# Swapping side chains in an antibody against a DUF4404 protein

The target was a DUF4404 family protein from Streptomyces.

Target sequence: MSVQDLRHRLESLRERLDEQPALAPREREEIRALIDKIEDRLRTGDTTSHSGLTHGVSLSAERFEADHPGVAGALRGIGVALANIGI

Starting antibody Fv, numbered sequentially along each chain: VH: DVQLVESGGGLVQPGGSRKLSCAASGFTFSKRRIHWVRQAPEMGLEWVAYISGRTGRAYYGDTVKGRFTISRDNPKNTLFLQMTSLRSEDTAMYYCARDRLTPDGGLITMAYWGQGTSVTVSS VL: NIMLTQSPSSLAVSAGERVTMSCKSTQSLFDIFEGINKLAWYQQKPGQSPKLLIYWASTRDSGVPDRFTGSGSGTDFTLTINSVQPEDLAVYYCHQGRFPYTFGGGTKLEIK

The predicted pose of the binder on its target:
Amino acid sequence: MSVQDLRHRLESLRERLDEQPALAPREREEIRALIDKIEDRLRTGDTTSHSGLTHGVSLSAERFEADHPGVAGALRGIGVALANIGI
Amino acid sequence: DVQLVESGGGLVQPGGSRKLSCAASGFTFSKRRIHWVRQAPEMGLEWVAYISGRTGRAYYGDTVKGRFTISRDNPKNTLFLQMTSLRSEDTAMYYCARDRLTPDGGLITMAYWGQGTSVTVSS
Amino acid sequence: NIMLTQSPSSLAVSAGERVTMSCKSTQSLFDIFEGINKLAWYQQKPGQSPKLLIYWASTRDSGVPDRFTGSGSGTDFTLTINSVQPEDLAVYYCHQGRFPYTFGGGTKLEIK
């Protein structure tokens, strides 16, 4: 998987957030914060704490599985892509 | 409800430039990812580029990278494709297209299409 | 990039007949994280832009008649029209949604 694949997956997740009226405002902002952290790491090349970020994405995917399976699936794919590129 | 109307096509010489427009209505344009897709005569469809709604980030197909620039003017609900260094193989009908979401958060790529605008690159 | 090969390139049938057309990809279109096949079918009638018929291999878009059926998974996909109507005259394209996006070359359907 490539950095371009990760960026495409992030853009697709952003599209999904705006059409999820059942997401609580706190949940929506939590996902946006995760996306922002990933994009910031991509922009700066900072590899510190990358395992923590991958873990955080995985935990979010687990939390959303029951009520928002589309979001959970998207987060899972992002987590794998993130791990594969080492950030 | 969703409407996408392309314009700005026409005849262009090789090496020339042209800027296409896509006027959008029936949805919140600033939040939506929008694509350009082209169809050459008697040939298949080719995805050209998309630009995200919130970030404004652009992604390009390999055949146009470095020559085409996708952009948007959110207050005017308008998508653009700036084409430069045009070649005969860029001759095509150019469409803009928009994704749709399912209620459970699934993404349906290029669910809505405009009517297209024709670009011909010829001497 | 993932290549899509459609067959046949063209065919002609009488109204009421069953039509089957194929789309084969060079790589699996199944996304294991989302549990879907990222394959869509579009219909393009003469002089019109493409119109979405089927997404995720087998889900009909809203307003698409149930005579249109998508099937298949992985690399092999099929569009079936159970009882072809005169208005089904079109070129049918498959599309794969694993970035970067690609389309098949199309199957032209004519009605006698």

All structures and binding effects here came from computation, not experiment.

## 1. H:Leu101Arg and L:Tyr101His

In the starting design, the first reference, H:Leu101 rested against target Arg16 and Glu19, and L:Tyr101 against His8 (H: and L: mark the heavy and light chains; unprefixed residues are the target's). For this mutant, the predicted strength of binding shrank. No reliable binding arrangement emerged, so contacts could not show which swap was responsible. Neither was kept.

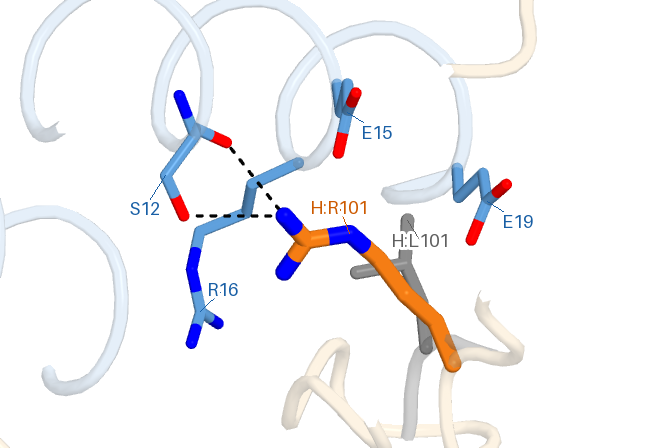
H:Leu101Arg, with the old side chain gray, the new one orange, and target Ser12, Glu15, Arg16 and Glu19 blue. Here and below, any dashes link polar atoms that lie close in one sampled model; some don't hold up in repeat predictions, and the text doesn't count them.

## 2. H:Ser52Asp and H:Pro103Phe

H:Ser52 only grazed Glu11, as H:Pro103 did Gln20. The binder bearing both swaps was predicted to engage the target less tightly than the reference, and was dropped. Its placement was uncertain, though an aspartate beside Glu11 might have brought two negative charges together.

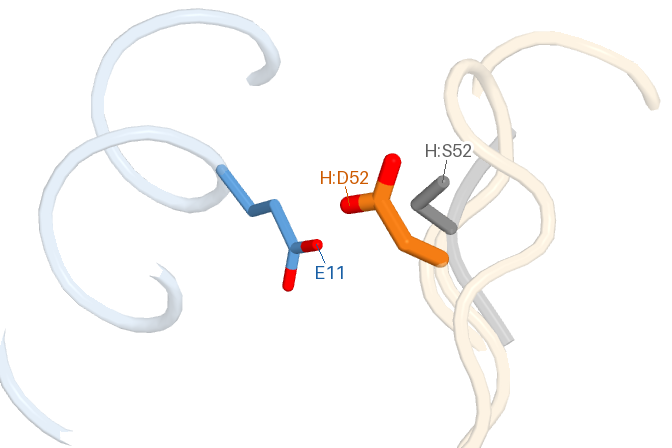
H:Ser52Asp beside target Glu11.

## 3. H:Leu107Tyr and L:Glu34Asp

H:Leu107 brushed Ser12 and Arg16, while L:Glu34 formed a salt bridge with Arg16. The computed change in binding was essentially nil, and the reference stood.

The tyrosine lay against Ser12 and Glu15, hydrogen-bonding to the Ser12 backbone and to Glu15, and H:Arg33 gained a salt bridge to Glu15. The aspartate, one carbon shorter than glutamate, lost hold of Arg16. Gains and losses may have cancelled.

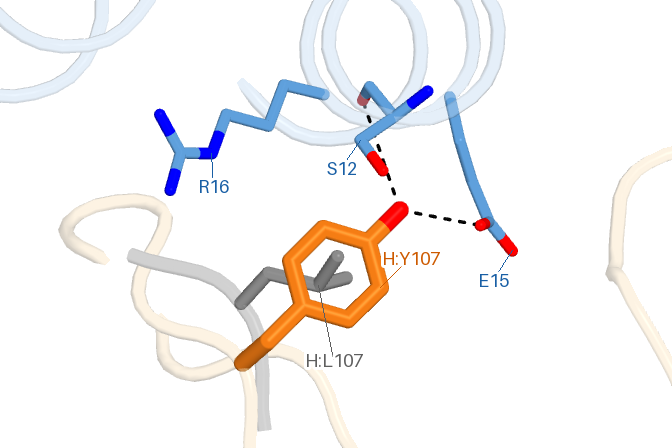
H:Leu107Tyr with target Ser12, Glu15 and Arg16.

## 4. H:Lys31Arg and H:Leu101Arg

H:Lys31 leaned on Asp18, and H:Leu101 on Arg16 and Glu19. These swaps rendered the modelled binder stickier toward the target, and it became the reference.

H:Arg31 made only glancing contacts. H:Arg101 kept leucine's packing partners and added a salt bridge to Glu15 and a hydrogen bond to the Ser12 backbone, while H:Arg33 replaced H:Arg32 in pairing with Glu15. A long, positive side chain plausibly suited this acidic patch despite nearby Arg16. That cast suspicion on L:Tyr101His in mutant 1, without isolating it.

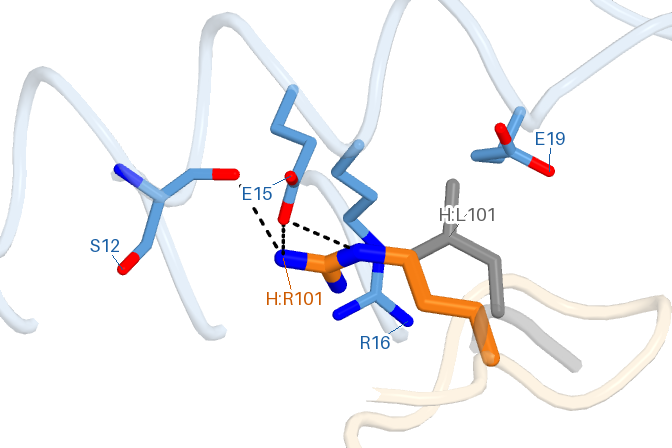
H:Leu101Arg among target Ser12, Glu15, Arg16 and Glu19.

## 5. H:Arg54Val, H:Gly106Gln, H:Leu107Ile and L:Tyr101Phe

H:Arg54 formed a salt bridge with Asp18 but sat near the target's Arg32. H:Gly106 skimmed Arg16, L:Tyr101 now only skimmed His8, and H:Leu107 had no lasting contact. In a word, the prediction was better, and all four swaps entered the reference.

H:Val54 nestled against Glu15 and Asp18, L:Phe101 settled on His8, and H:Ser52 gained a hydrogen bond to Glu15. H:Gln106 and H:Ile107 touched the target lightly. Relief of charge repulsion and closer packing may have outweighed the lost salt bridge.

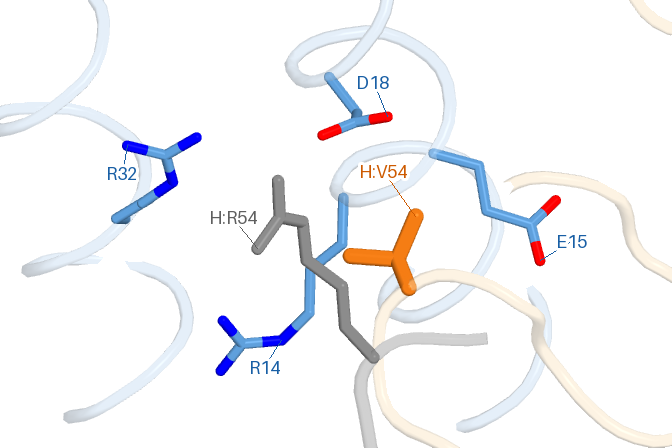
H:Arg54Val with target Arg14, Glu15, Asp18 and Arg32.

## 6. H:Asp104Gln and L:Glu34Lys

The backbone of H:Asp104 hydrogen-bonded to Arg16, which L:Glu34 now just reached. The mutant showed far poorer predicted binding and was discarded. It had no dependable placement, but removing two acids and adding a lysine near positive Arg16 probably spoiled the charge match.

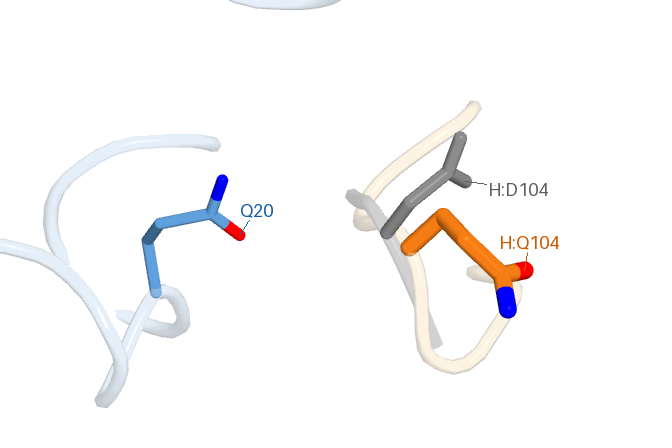
H:Asp104Gln near target Gln20, with the mutant laid onto the reference's pose.

## 7. H:Ile34Met and L:Lys38Tyr

Neither H:Ile34 nor L:Lys38, each in its chain's first binding loop, touched the target consistently. For this mutant, the computed strength of binding grew, and both swaps were carried forward.

The new residues made no stable contact either, although L:Glu34 regained its salt bridge to Arg16. An indirect effect on loop shape was possible, but their own contacts did not explain the gain.

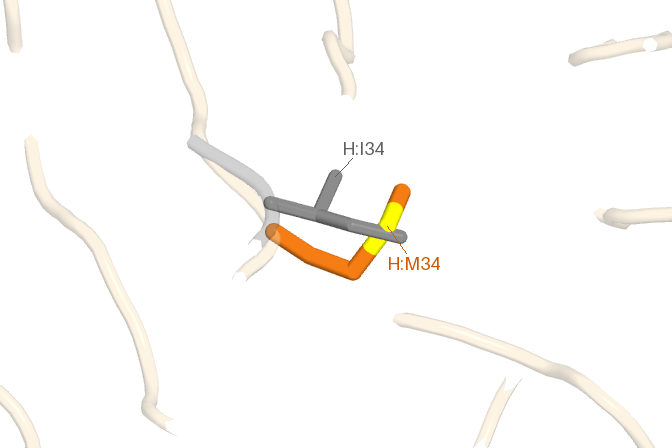
H:Ile34Met, with no target residue close enough to draw.

## 8. H:Asp104Gln and L:Phe99Asn

H:Asp104 lay at the fringe of Arg16 and Gln20, while L:Phe99 pressed against Gln4 and His8. With these swaps, the binder was expected to hold the target far less tightly than the reference, which stayed.

The antibody shifted, bringing L:Asn99 to Ala66 and costing H:Arg33 its bonds to Ser12 and Glu15 and H:Arg57 its salt bridge to Glu11. The aromatic ring may have anchored the original arrangement, though H:Asp104Gln had now figured in two large losses.

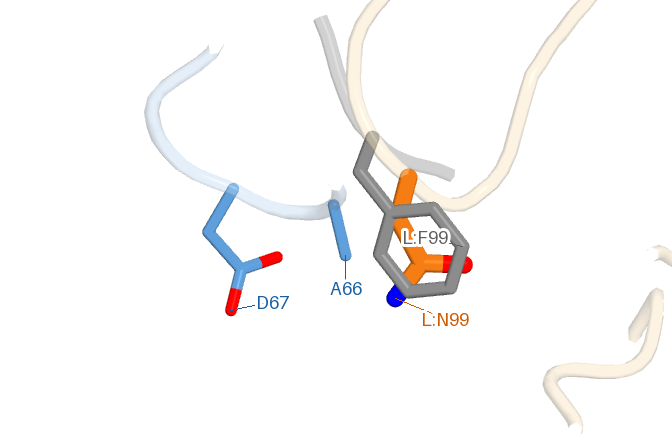
L:Phe99Asn with target Ala66 and Asp67, the old binder laid onto the new pose.

## 9. H:Arg32Asn and L:Asp31Ser

H:Arg32 made a salt bridge with Glu19, and L:Asp31 grazed Arg9. The predicted change in binding was a large decrease, so neither swap was kept. No trustworthy complex emerged. Each swap removed a charge facing an opposite one, which may have weakened the attraction.

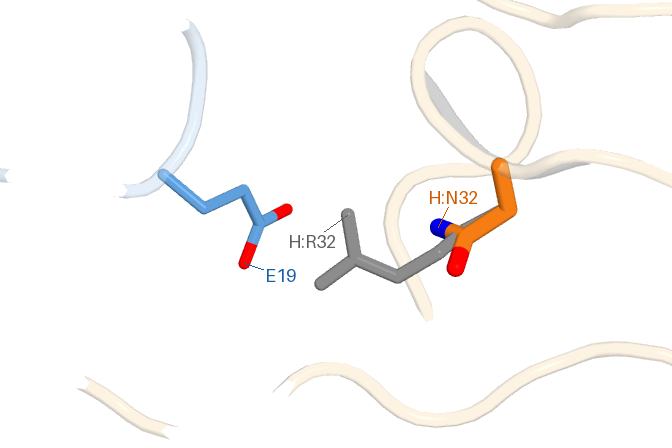
H:Arg32Asn near target Glu19, with the mutant laid onto the reference's pose.

## 10. H:Gly53Asp and H:Val54Ile

H:Gly53 brushed Glu15, and H:Val54 sat against Glu15 and Asp18. Summed up briefly, the prediction was much worse, and the reference stood. The new contacts were uncertain. Aspartate could have repelled Glu15, or the added bulk could have crowded this loop.

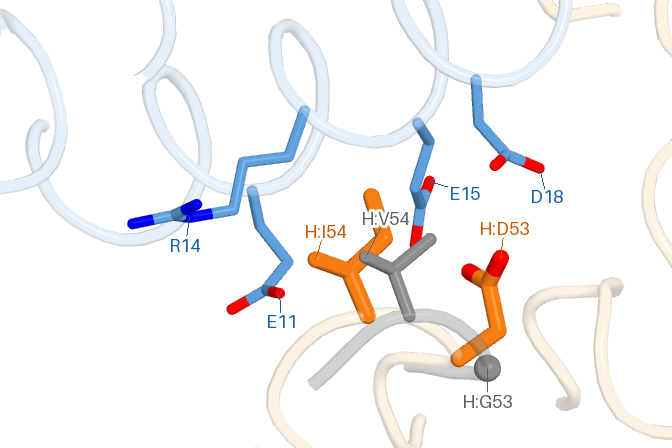
H:Val54Ile and H:Gly53Asp near target Glu11, Arg14, Glu15 and Asp18, laid onto the reference's pose.

## 11. H:Arg32Tyr, H:Ser52Val, H:Gly53His and H:Gly105Tyr

H:Arg32 paired with Glu19, and H:Ser52 hydrogen-bonded to Glu11 and Glu15. H:Gly53 and H:Gly105 skimmed Glu15 and Arg16, respectively. The swaps left the modelled binder far less sticky, and all were dropped.

The antibody could not be placed reliably. Losing a charge and a hydroxyl, or putting rings where glycines had been, might each have contributed.

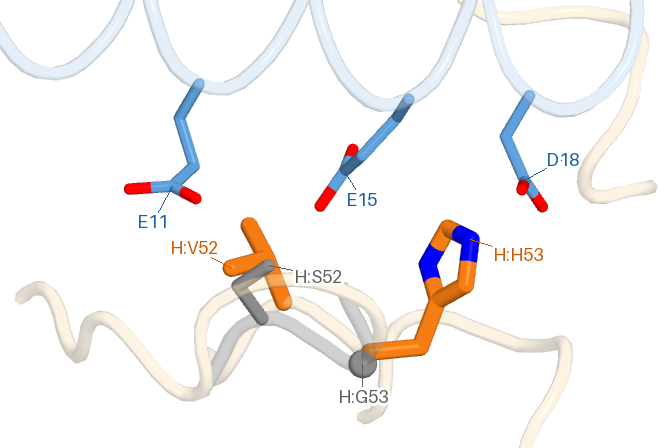
H:Ser52Val and H:Gly53His near target Glu11, Glu15 and Asp18, laid onto the reference's pose.

## 12. H:Val54Arg and H:Ile107Leu

These swaps restored two starting residues where H:Val54 lay against Glu15 and Asp18, and H:Ile107 against Ser12. The mutant showed much poorer computed binding and was set aside.

H:Arg54 recovered its salt bridge to Asp18 but again approached target Arg32, and H:Leu107 lost contact. Hydrogen bonds from H:Ser52 and H:Arg101 to Glu15 also disappeared. This suggested that one or both positions had mattered in mutant 5, and that a salt bridge could cost more than it gave.

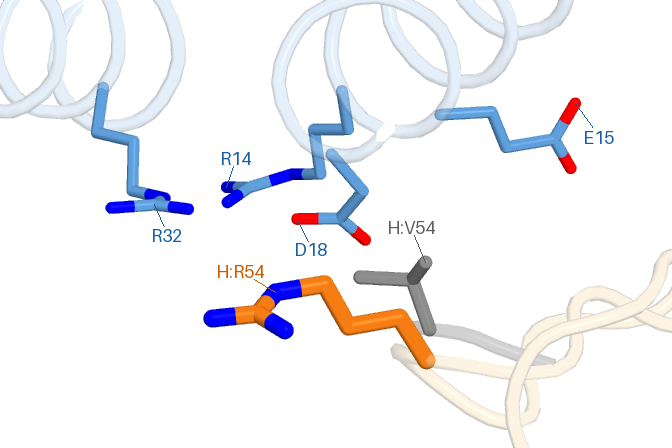
H:Val54Arg with target Arg14, Glu15, Asp18 and Arg32.

## 13. H:Arg33Lys, H:Arg101Thr, H:Gly105Leu and L:Phe99Ala

H:Arg33 bonded to Ser12 and Glu15, and H:Arg101 formed salt bridges with Glu15 and Glu19. H:Gly105 grazed Arg16, while L:Phe99 covered Gln4 and His8. This binder was predicted to engage the target far less tightly than the reference, and was discarded.

It docked differently, with H:Lys33 at Glu65, H:Thr101 at Arg76 and L:Ala99 at Ala66. Changing three well-connected residues together probably left too little to hold the original site.

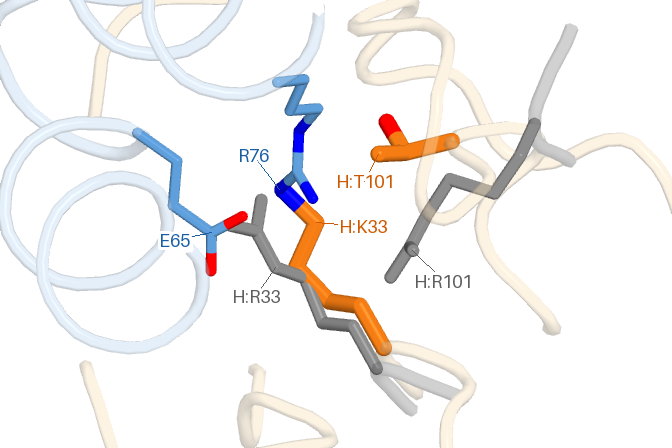
H:Arg33Lys and H:Arg101Thr with target Glu65 and Arg76, the old binder laid onto the new pose.

## 14. H:Val54Asn and H:Tyr59Asn

H:Val54 contacted Glu15 and Asp18, while H:Tyr59 lay along Arg7 and Glu11, hydrogen-bonding to the latter. The computed change in binding was a steep decrease, leaving the reference in place.

H:Asn54 hydrogen-bonded to Asp18 and the Arg14 backbone, but H:Asn59 merely brushed Gln4, and H:Arg33 and H:Ser52 lost bonds to Glu15. The new hydrogen bonds apparently could not repay these losses.

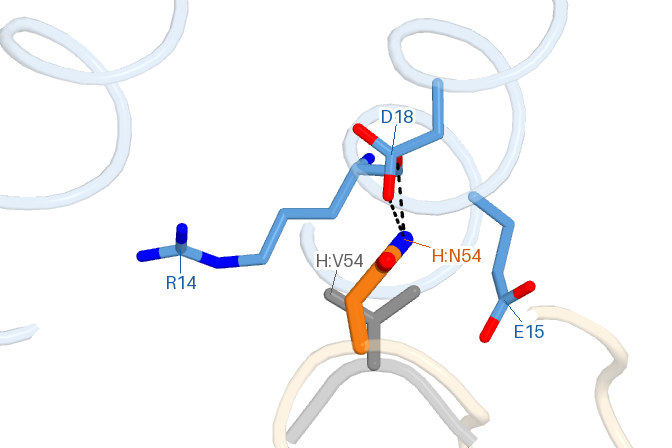
H:Val54Asn with target Arg14, Glu15 and Asp18.

## 15. H:Asp99Gly and L:Arg98His

H:Asp99 had no consistent target contact, and L:Arg98 sat near the similarly charged Arg9. In a word, predicted binding was better, and the mutant became the reference.

Neither new residue held a target contact. Removing repulsion from Arg9 was a plausible reason, although the glycine could also have helped by altering its loop.

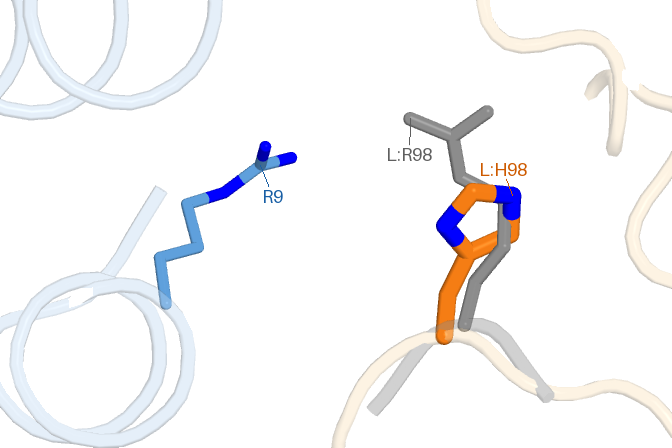
L:Arg98His beside target Arg9.

## The final design and what this target wants

Mutant 15 was the best design, with a confidently modelled interface and far better predicted binding than the start. It carried H:Lys31Arg, H:Ile34Met, H:Arg54Val, H:Asp99Gly, H:Leu101Arg, H:Gly106Gln, H:Leu107Ile, L:Lys38Tyr, L:Arg98His and L:Tyr101Phe.

Final sequence: VH: DVQLVESGGGLVQPGGSRKLSCAASGFTFSRRRMHWVRQAPEMGLEWVAYISGVTGRAYYGDTVKGRFTISRDNPKNTLFLQMTSLRSEDTAMYYCARGRRTPDGQIITMAYWGQGTSVTVSS VL: NIMLTQSPSSLAVSAGERVTMSCKSTQSLFDIFEGINYLAWYQQKPGQSPKLLIYWASTRDSGVPDRFTGSGSGTDFTLTINSVQPEDLAVYYCHQGHFPFTFGGGTKLEIK

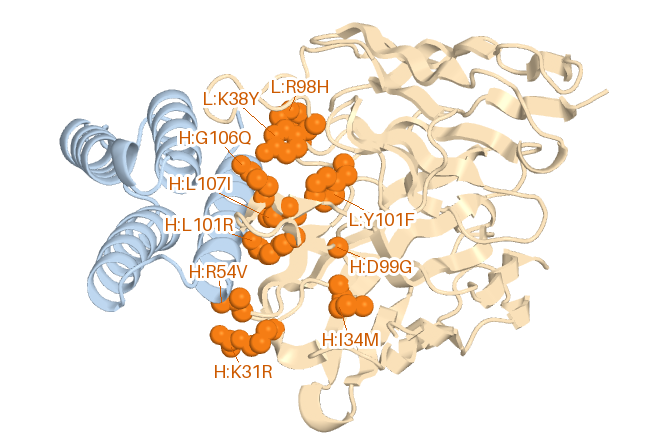
The final complex, with the target pale blue, the binder pale orange and side chains that differ from the start as orange spheres.

The predictions favored arginines along the acidic face of the target's first helix: H:Arg57 at Glu11, H:Arg33 and H:Arg101 at Glu15, H:Arg31 at Asp18, and H:Arg32 and H:Arg101 at Glu19. Hydroxyl-bearing H:Ser52, H:Thr55 and H:Tyr59 surrounded Glu11, while acidic L:Glu34 and polar H:Gln106 met Arg16.

For packing, they favored aromatic H:Tyr50, L:Phe99 and L:Phe101 around His8, with branched, nonpolar H:Val54 against Glu15 and Asp18 and H:Ile107 against Ser12. L:Phe33 covered the helix around Gly77, though it, H:Tyr50, H:Thr55 and H:Arg57 were never varied.

Because swaps always came in groups, each position's role remained an inference. The predictions generally disfavored positive charges near target Arg9 or Arg32, acids or added bulk at H:Ser52 and H:Gly53, stripping the acids near Arg16, and trading well-connected arginines or aromatic rings for smaller side chains.